The target is a bacterial MarR family transcriptional regulator.

Target sequence: MSVRVRRVHEAPEPDDGVRVLVDRLWPRGLAKEAAQVDEWPKALTPSTELRRWYHADGGSYEEFRERYEAELAAPEAAELLDHVRELAAKGPVTLLTASKDTGHSHAAVLARLLAG

Starting nanobody, numbered sequentially along the chain: EVQLVESGGRLVRTGGSLRLSCAASGYTSSGAIFGWFRQAPGKEREVVAAIRLLLGRTWYADSVKGRFTISRDNAKNTVYLQMNSLKPEDTAVYYCARLILLLDFGTIEFEASYWGQGTQVTVSS

Folding the sequences together gives this model.
């Protein structure tokens, strides 16, 4: 199983495999034809309320992670996680985000959950 | 940058067969999804078939299932639509497109990120 996180504004690479955008909004300043996004599972993204809370200095990354994992336990999100796991079992998967700090992003939470 | 060129559209009789080709130039990833849309006169564009290049997974609209087959030749960077048992209702401009799979609650939808120019298919009675 090979899942990694990259910034969506970085150039696509052959080893990216299936490119999955995990941001709720389309990245600013990026044309869809240039991004080479393959899947956009919006229901896998943090809720608007959770994003606003975190960006308004509502808590630590650890608190965000816990709340986000709780959101991901909902049936719809769990099915999408299973879908991405199936893709990752068949070849590389790259989660894409506009977040500049990918190590402290929702995409990092997803990558951790997909690894097992 | 990807450019898509469709070919093969023409006039055929009801019950006939036709094969459309879509040649893609430029880089495409193994995760890329390509598909065919069609637009009948007075109608909105609708997805007909899609294929993910990796592993060849396919999707079909109900109206063409069992009659149309989408395929790819990765060596030629080309996607095909084999259309059999054609009906007058299949008359449309057919467009090749690179697709984004939108995974929304309970539904599978495709959004085109890139279009070809289109090729006309006309099915006469």
């Amino acid at each position: 199983m090979s899942v990694r996180v990259r910034r969506v504004h970085e150039a696509p690479e052959p080893d990216d495999g299936v490119r999955v955008l995990v941001d709720r909004l389309w990245p600013r300043g990026l044309a869809k034809e240039a991004a080479q996004v393959d899947e956009w599972p919006k229901a896998l993204t943090p809720s608007t309320e959770l994003r606003r809370w975190y960006h308004a200095d509502g808590g630590s990354y650890e608190e965000f992670r816990e709340r986000y994992e709780a959101e991901l336990a909902a049936p719809e999100a769990a099915e999408l996680l299973d879908h991405v796991r199936e893709l990752a079992a068949k070849g590389p998967v790259t989660l894409l985000t506009a977040s500049k700090d990918t190590g402290h992003s929702h995409a990092a939470v997803l990558a951790r959950l997909l690894a097992g | 940058e990807v450019q898509l060129v469709e070919s093969g559209g023409r006039l055929v009789r009801t019950g006939g067969s036709l094969r459309l080709s879509c040649a893609a130039s430029g880089y495409t990833s193994s995760g890329a999804i390509f598909g065919w849309f069609r637009q009948a006169p007075g109608k909105e564009r609708e997805v007909v078939a899609a294929i993910r290049l990796l592993l060849g997974r396919t999707w079909y609209a109900d109206s063409v299932k069992g009659r149309f087959t989408i395929s790819r030749d990765n060596a030629k960077n080309t996607v095909y639509l084999q259309m059999n048992s054609l009906k007058p209702e299949d008359t449309a401009v057919y467009y090749c497109a690179r697709l984004i799979l939108l995974l929304d609650f309970g539904t599978i939808e495709f959004e085109a990120s890139y279009w070809g120019q289109g090729t006309q298919v006309t099915v006469s009675s």

Every structure and binding effect described here is predicted by computation, not measured.

## Candidate 1

Would a variant with L101Y, L102M and F105N in CDR3 bind more strongly or more weakly? More weakly, the prediction suggests, so the starting design remains the reference. Binder positions 101 and 102 keep their contacts along target D38, E39 and W40. Position 105 trades packing against target E76 for a backbone hydrogen bond, and binder L103 leaves target P41. Lost packing may be the cost, though no single edit can be blamed.

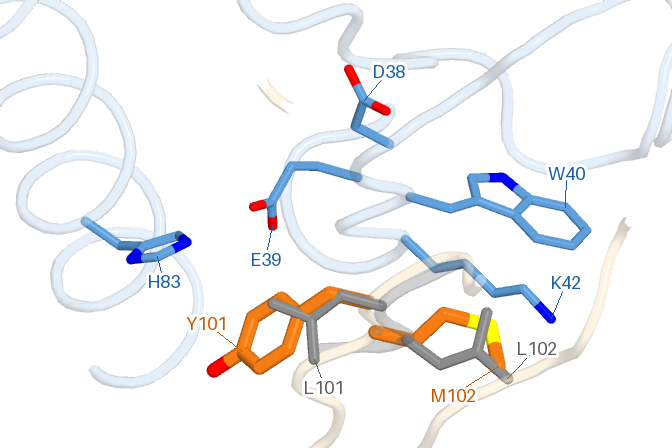
L101Y and L102M, with old side chains gray, new ones orange and target residues, including D38, E39 and W40, blue. The close-ups each come from a single predicted structure, whose polar contacts are dashed; the text counts only contacts that most of the models share.

## Candidate 2

Assume S29E enters CDR1 while I100W and L102K enter CDR3. Is binding predicted to drop? Yes, sharply. In the reference, I100 rests against target W26, K32, V37 and E39, and L102 against target W40. The variant cannot be placed reliably, so it is only a guess that added bulk or charge disrupts this fit.

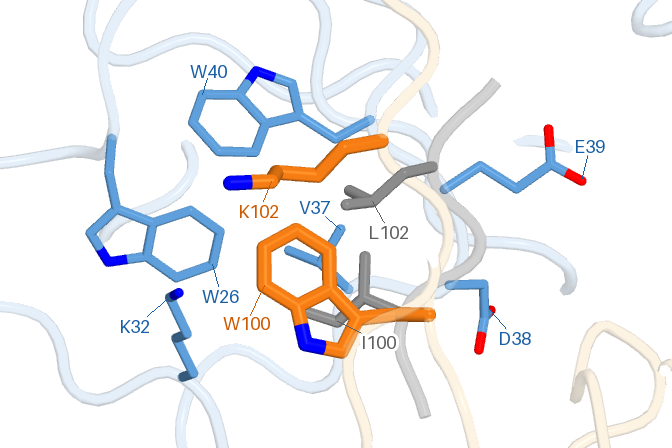
I100W and L102K with target W26, V37, E39 and W40.

## Candidate 3

Does G31N in CDR1 weaken the interaction? Yes, it is predicted to. The glycine only grazes target G17, V18 and D38. Asparagine packs against V18 and binder D104 gains target K42, but binder Y27 loses target Q36. A side chain here may nudge CDR1 out of position.

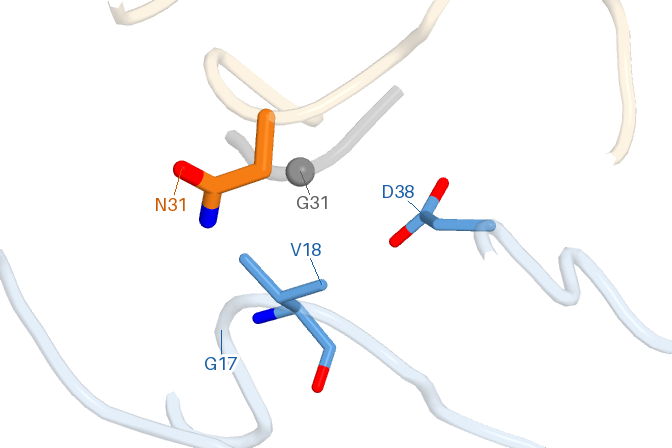
G31N beside target G17, V18 and D38.

## Candidate 4

Would L103F in CDR3 make a stronger or a weaker binder? A much stronger one, by prediction, and it becomes the reference. Leucine touches target P41 and L80. Phenylalanine keeps both, reaches target E39 and H83, and forms backbone hydrogen bonds with target W40 and K42. The broad ring probably fills the space between strand and helix, steadying the paired backbones. Among other shifts, binder F105 moves from target E76 to R24, and binder Y27 bonds to the backbone of target E13.

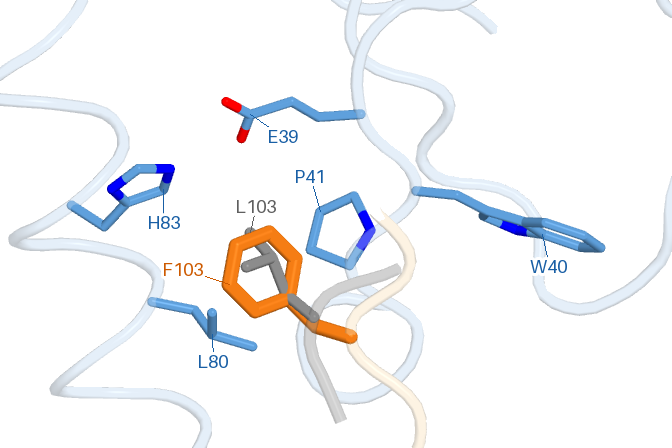
L103F among target E39, P41, L80 and H83.

## Candidate 5

Suppose G31H is introduced. Is binding expected to fall? Yes, steeply. Histidine presses on target G17 and V18, which glycine only brushes, while binder Y27 loses target E13, P14 and Q36. As with asparagine, a local gain seems to displace the neighbouring part of the loop.

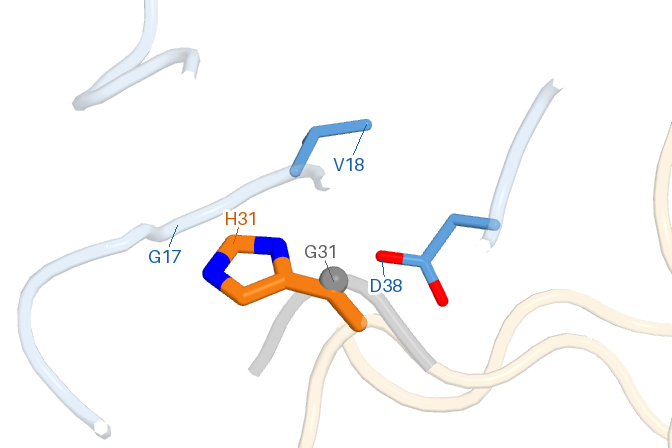
G31H with target G17, V18 and D38.

## Candidate 6

Do G31F and I33H in CDR1, with G106I in CDR3, weaken the interaction? Yes, the modelled interaction is far weaker. Binder F31 meets target G17 and V18, and binder H33 bonds to the backbone of target D38. However, position 106 loses its backbone hydrogen bond to target E76, and binder R52 its salt bridge with target E39. Either glycine may be needed for its smallness or flexibility, but the edits cannot be separated here.

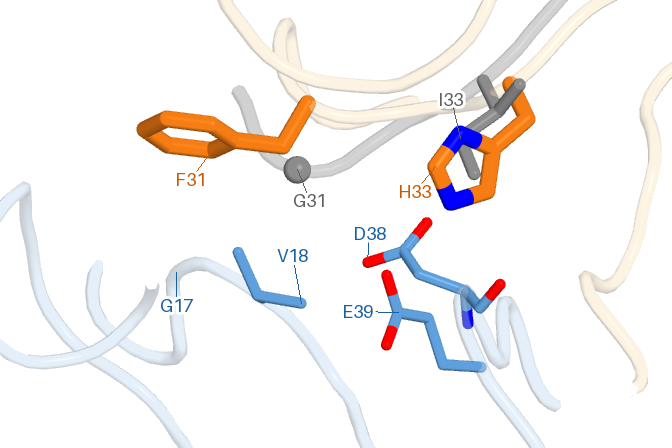
G31F and I33H near target G17, V18, D38 and E39.

## Candidate 7

Would G31H, joined by L99F and L102Y in CDR3, strengthen or weaken binding? It is predicted to weaken it greatly. Position 99 still only skims the target, and binder Y102 adds a hydrogen bond to target K42. Binder Y27 loses the same contacts as with G31H alone, so that edit may explain much of the drop.

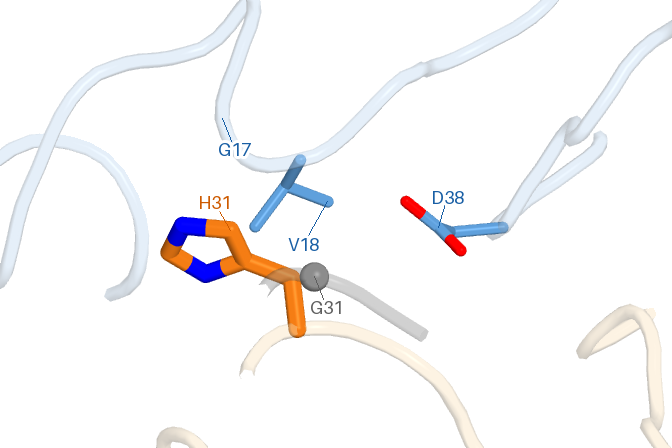
G31H in this combination, next to target G17, V18 and D38.

## Candidate 8

Assume F103I is made. Is binding predicted to drop? Yes, by a wide margin. Isoleucine preserves the backbone hydrogen bonds and the packing against target P41 and L80, but gives up target E39 and H83. Hydrophobicity alone appears insufficient without the ring's reach.

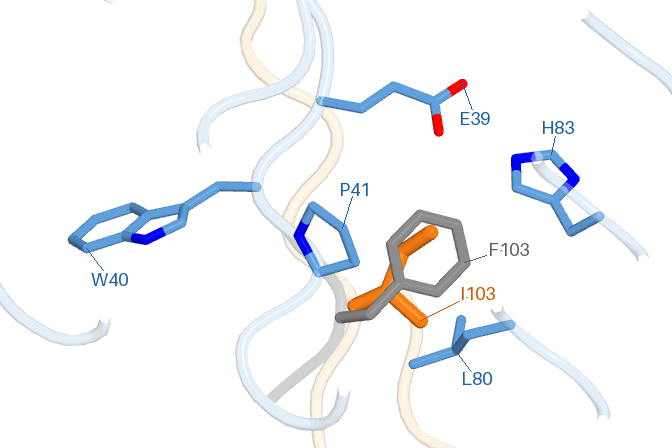
F103I among target E39, P41, L80 and H83.

## Candidate 9

Do Y27H in CDR1 and I100R and F105E in CDR3 loosen the interaction? Yes, severely, according to the prediction. Binder H27 retains only a glancing contact with target Q36. Binder R100 bonds to the backbone of target V37 but loses target E39, and position 105 abandons target R24, K42 and A43. Together, these more polar side chains seem to give up too much packing.

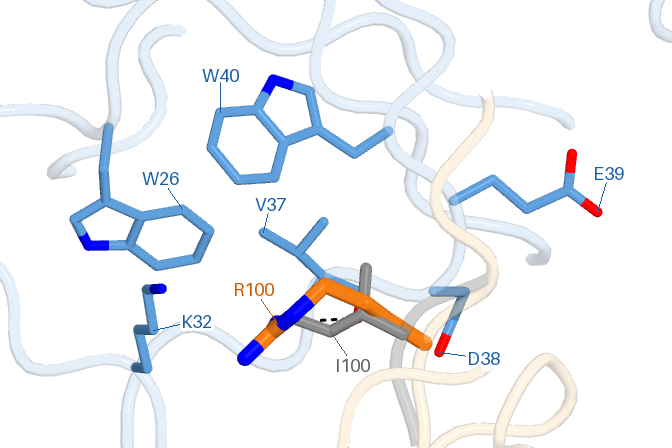
I100R with target W26, V37, D38 and E39.

## Candidate 10

Would S113D in CDR3 give a stronger or a weaker binder? Weaker, the computation suggests. Both side chains lie against target K32, and aspartate forms no salt bridge despite the opposite charge. Binder R98 and Y114 even gain hydrogen bonds to the target backbone, so the contacts do not explain the decline.

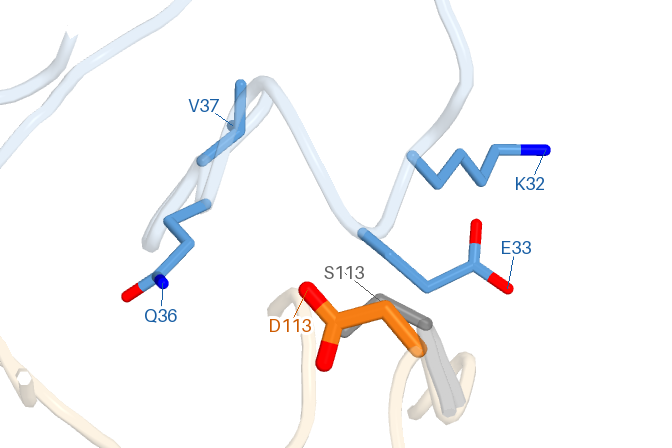
S113D near target K32, E33, Q36 and V37.

## Candidate 11

With F103H in place, is binding expected to fall? Yes, it is. Histidine just brushes target L80, losing phenylalanine's packing and its backbone bonds to target W40 and K42. A smaller, more polar ring apparently suits this largely hydrophobic spot less well.

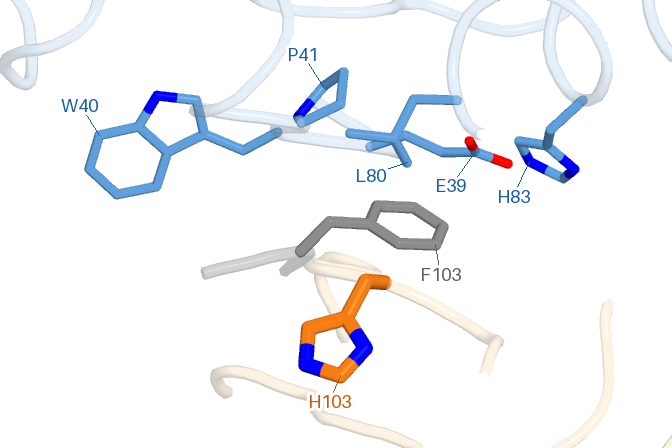
F103H with target W40, P41, L80 and H83.

## Candidate 12

Does L99E in CDR3 weaken the interaction? Yes, predicted binding falls a long way. Leucine makes only faint contact with target V37 and D38, yet the glutamate variant has no dependable placement. Repulsion from D38 or a disturbed loop shape is plausible, but there are no contacts to confirm either.

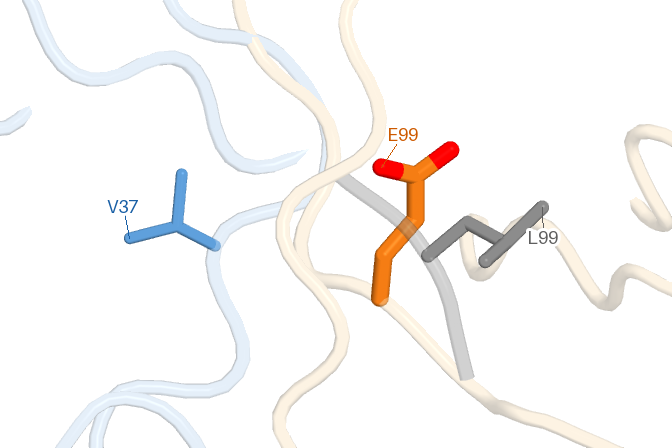
L99E near target V37, with the variant overlaid on the reference's pose.

## Candidate 13

Would the F105S variant bind more tightly or less? Less tightly, by prediction. Phenylalanine lies against target R24, K42 and A43, whereas serine scarcely reaches target E76. The ring probably covers the alanine and the hydrocarbon stems of the charged residues, which serine is too small to do.

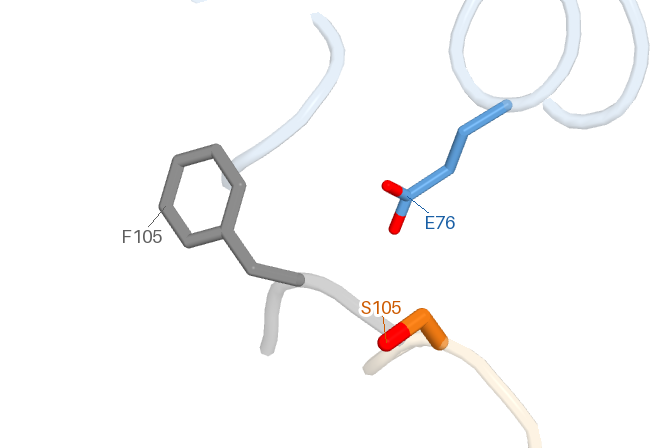
F105S near target E76, with the reference overlaid on the new pose.

## Candidate 14

Assume Y114N is introduced at the end of CDR3. Is binding predicted to drop? No, it is predicted to rise, and the edit joins L103F in the reference. Asparagine keeps tyrosine's contact with target E33 and adds a hydrogen bond to its backbone, while binder V2 in the framework gains target Q36. The shorter amide may let this edge sit closer.

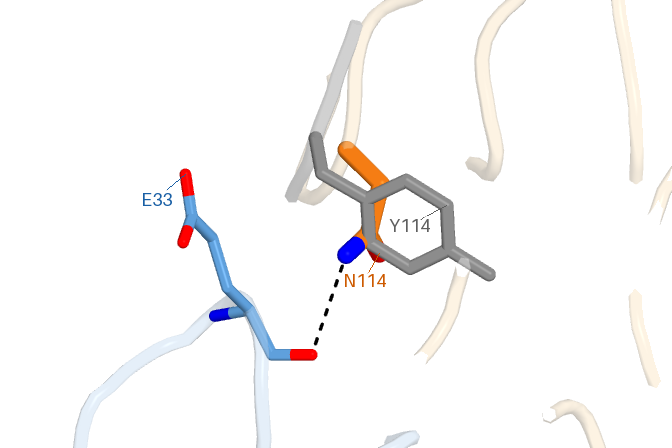
Y114N beside target E33.

## Candidate 15

Do S29T in CDR1 and L54G and R57T in CDR2 weaken the interaction? No, the modelled interaction tightens, and all three edits are kept. Binder T29 retains serine's hydrogen bond to the backbone of target G17 and adds packing against target P14 and G17, perhaps through its extra methyl group. Binder T28 also settles against target P12, E13 and P14. Position 54 loses a marginal contact with target K90, and position 57 has no lasting contact before or after. The contacts point to S29T, but no variant isolates it.

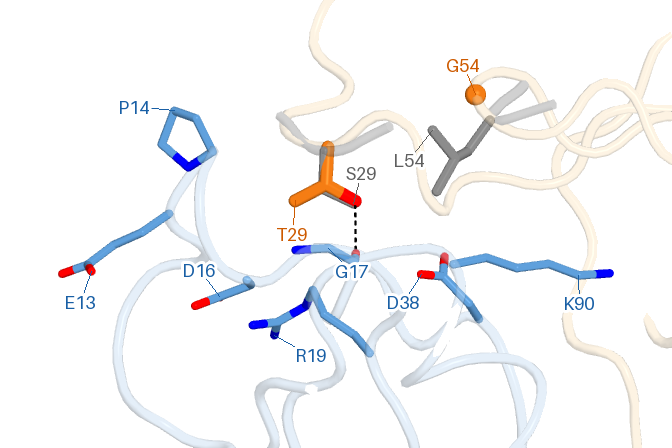
S29T and L54G with target E13, P14, G17 and K90.

## What the predictions favor

The best design carries S29T, L54G, R57T, L103F and Y114N, and is predicted to bind far better than the start.

Final sequence: EVQLVESGGRLVRTGGSLRLSCAASGYTTSGAIFGWFRQAPGKEREVVAAIRLGLGTTWYADSVKGRFTISRDNAKNTVYLQMNSLKPEDTAVYYCARLILLFDFGTIEFEASNWGQGTQVTVSS

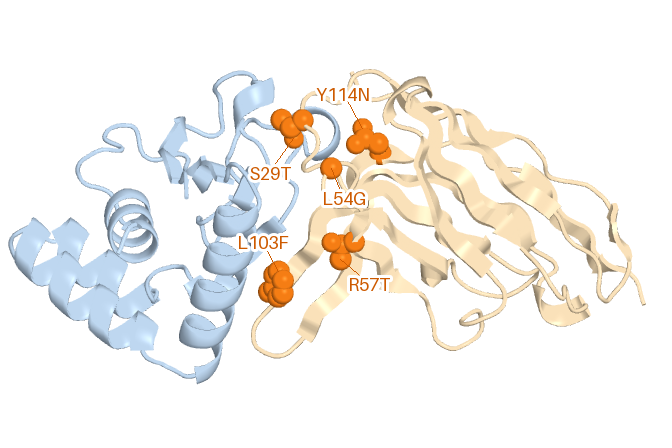
The final complex, with the target pale blue, the binder pale orange and side chains that differ from the start as orange spheres.

The predictions favor a CDR3 whose backbone at positions 101 and 103 pairs with target D38, W40 and K42, surrounded by hydrophobic side chains. Phenylalanine is preferred over leucine, isoleucine and histidine at binder position 103, and over serine at 105. Around this core, binder R52, R98, D104 and E111 form salt bridges with target E39, D38, K42 and K32, respectively. At the edges, compact hydrogen-bonding residues fit well: asparagine at binder position 114 and possibly threonine at 29.

The predictions argue against replacing binder G31 with larger residues, placing acids at binder positions 99 or 113, and trading the hydrophobic packing in the middle of CDR3 for polar or charged side chains.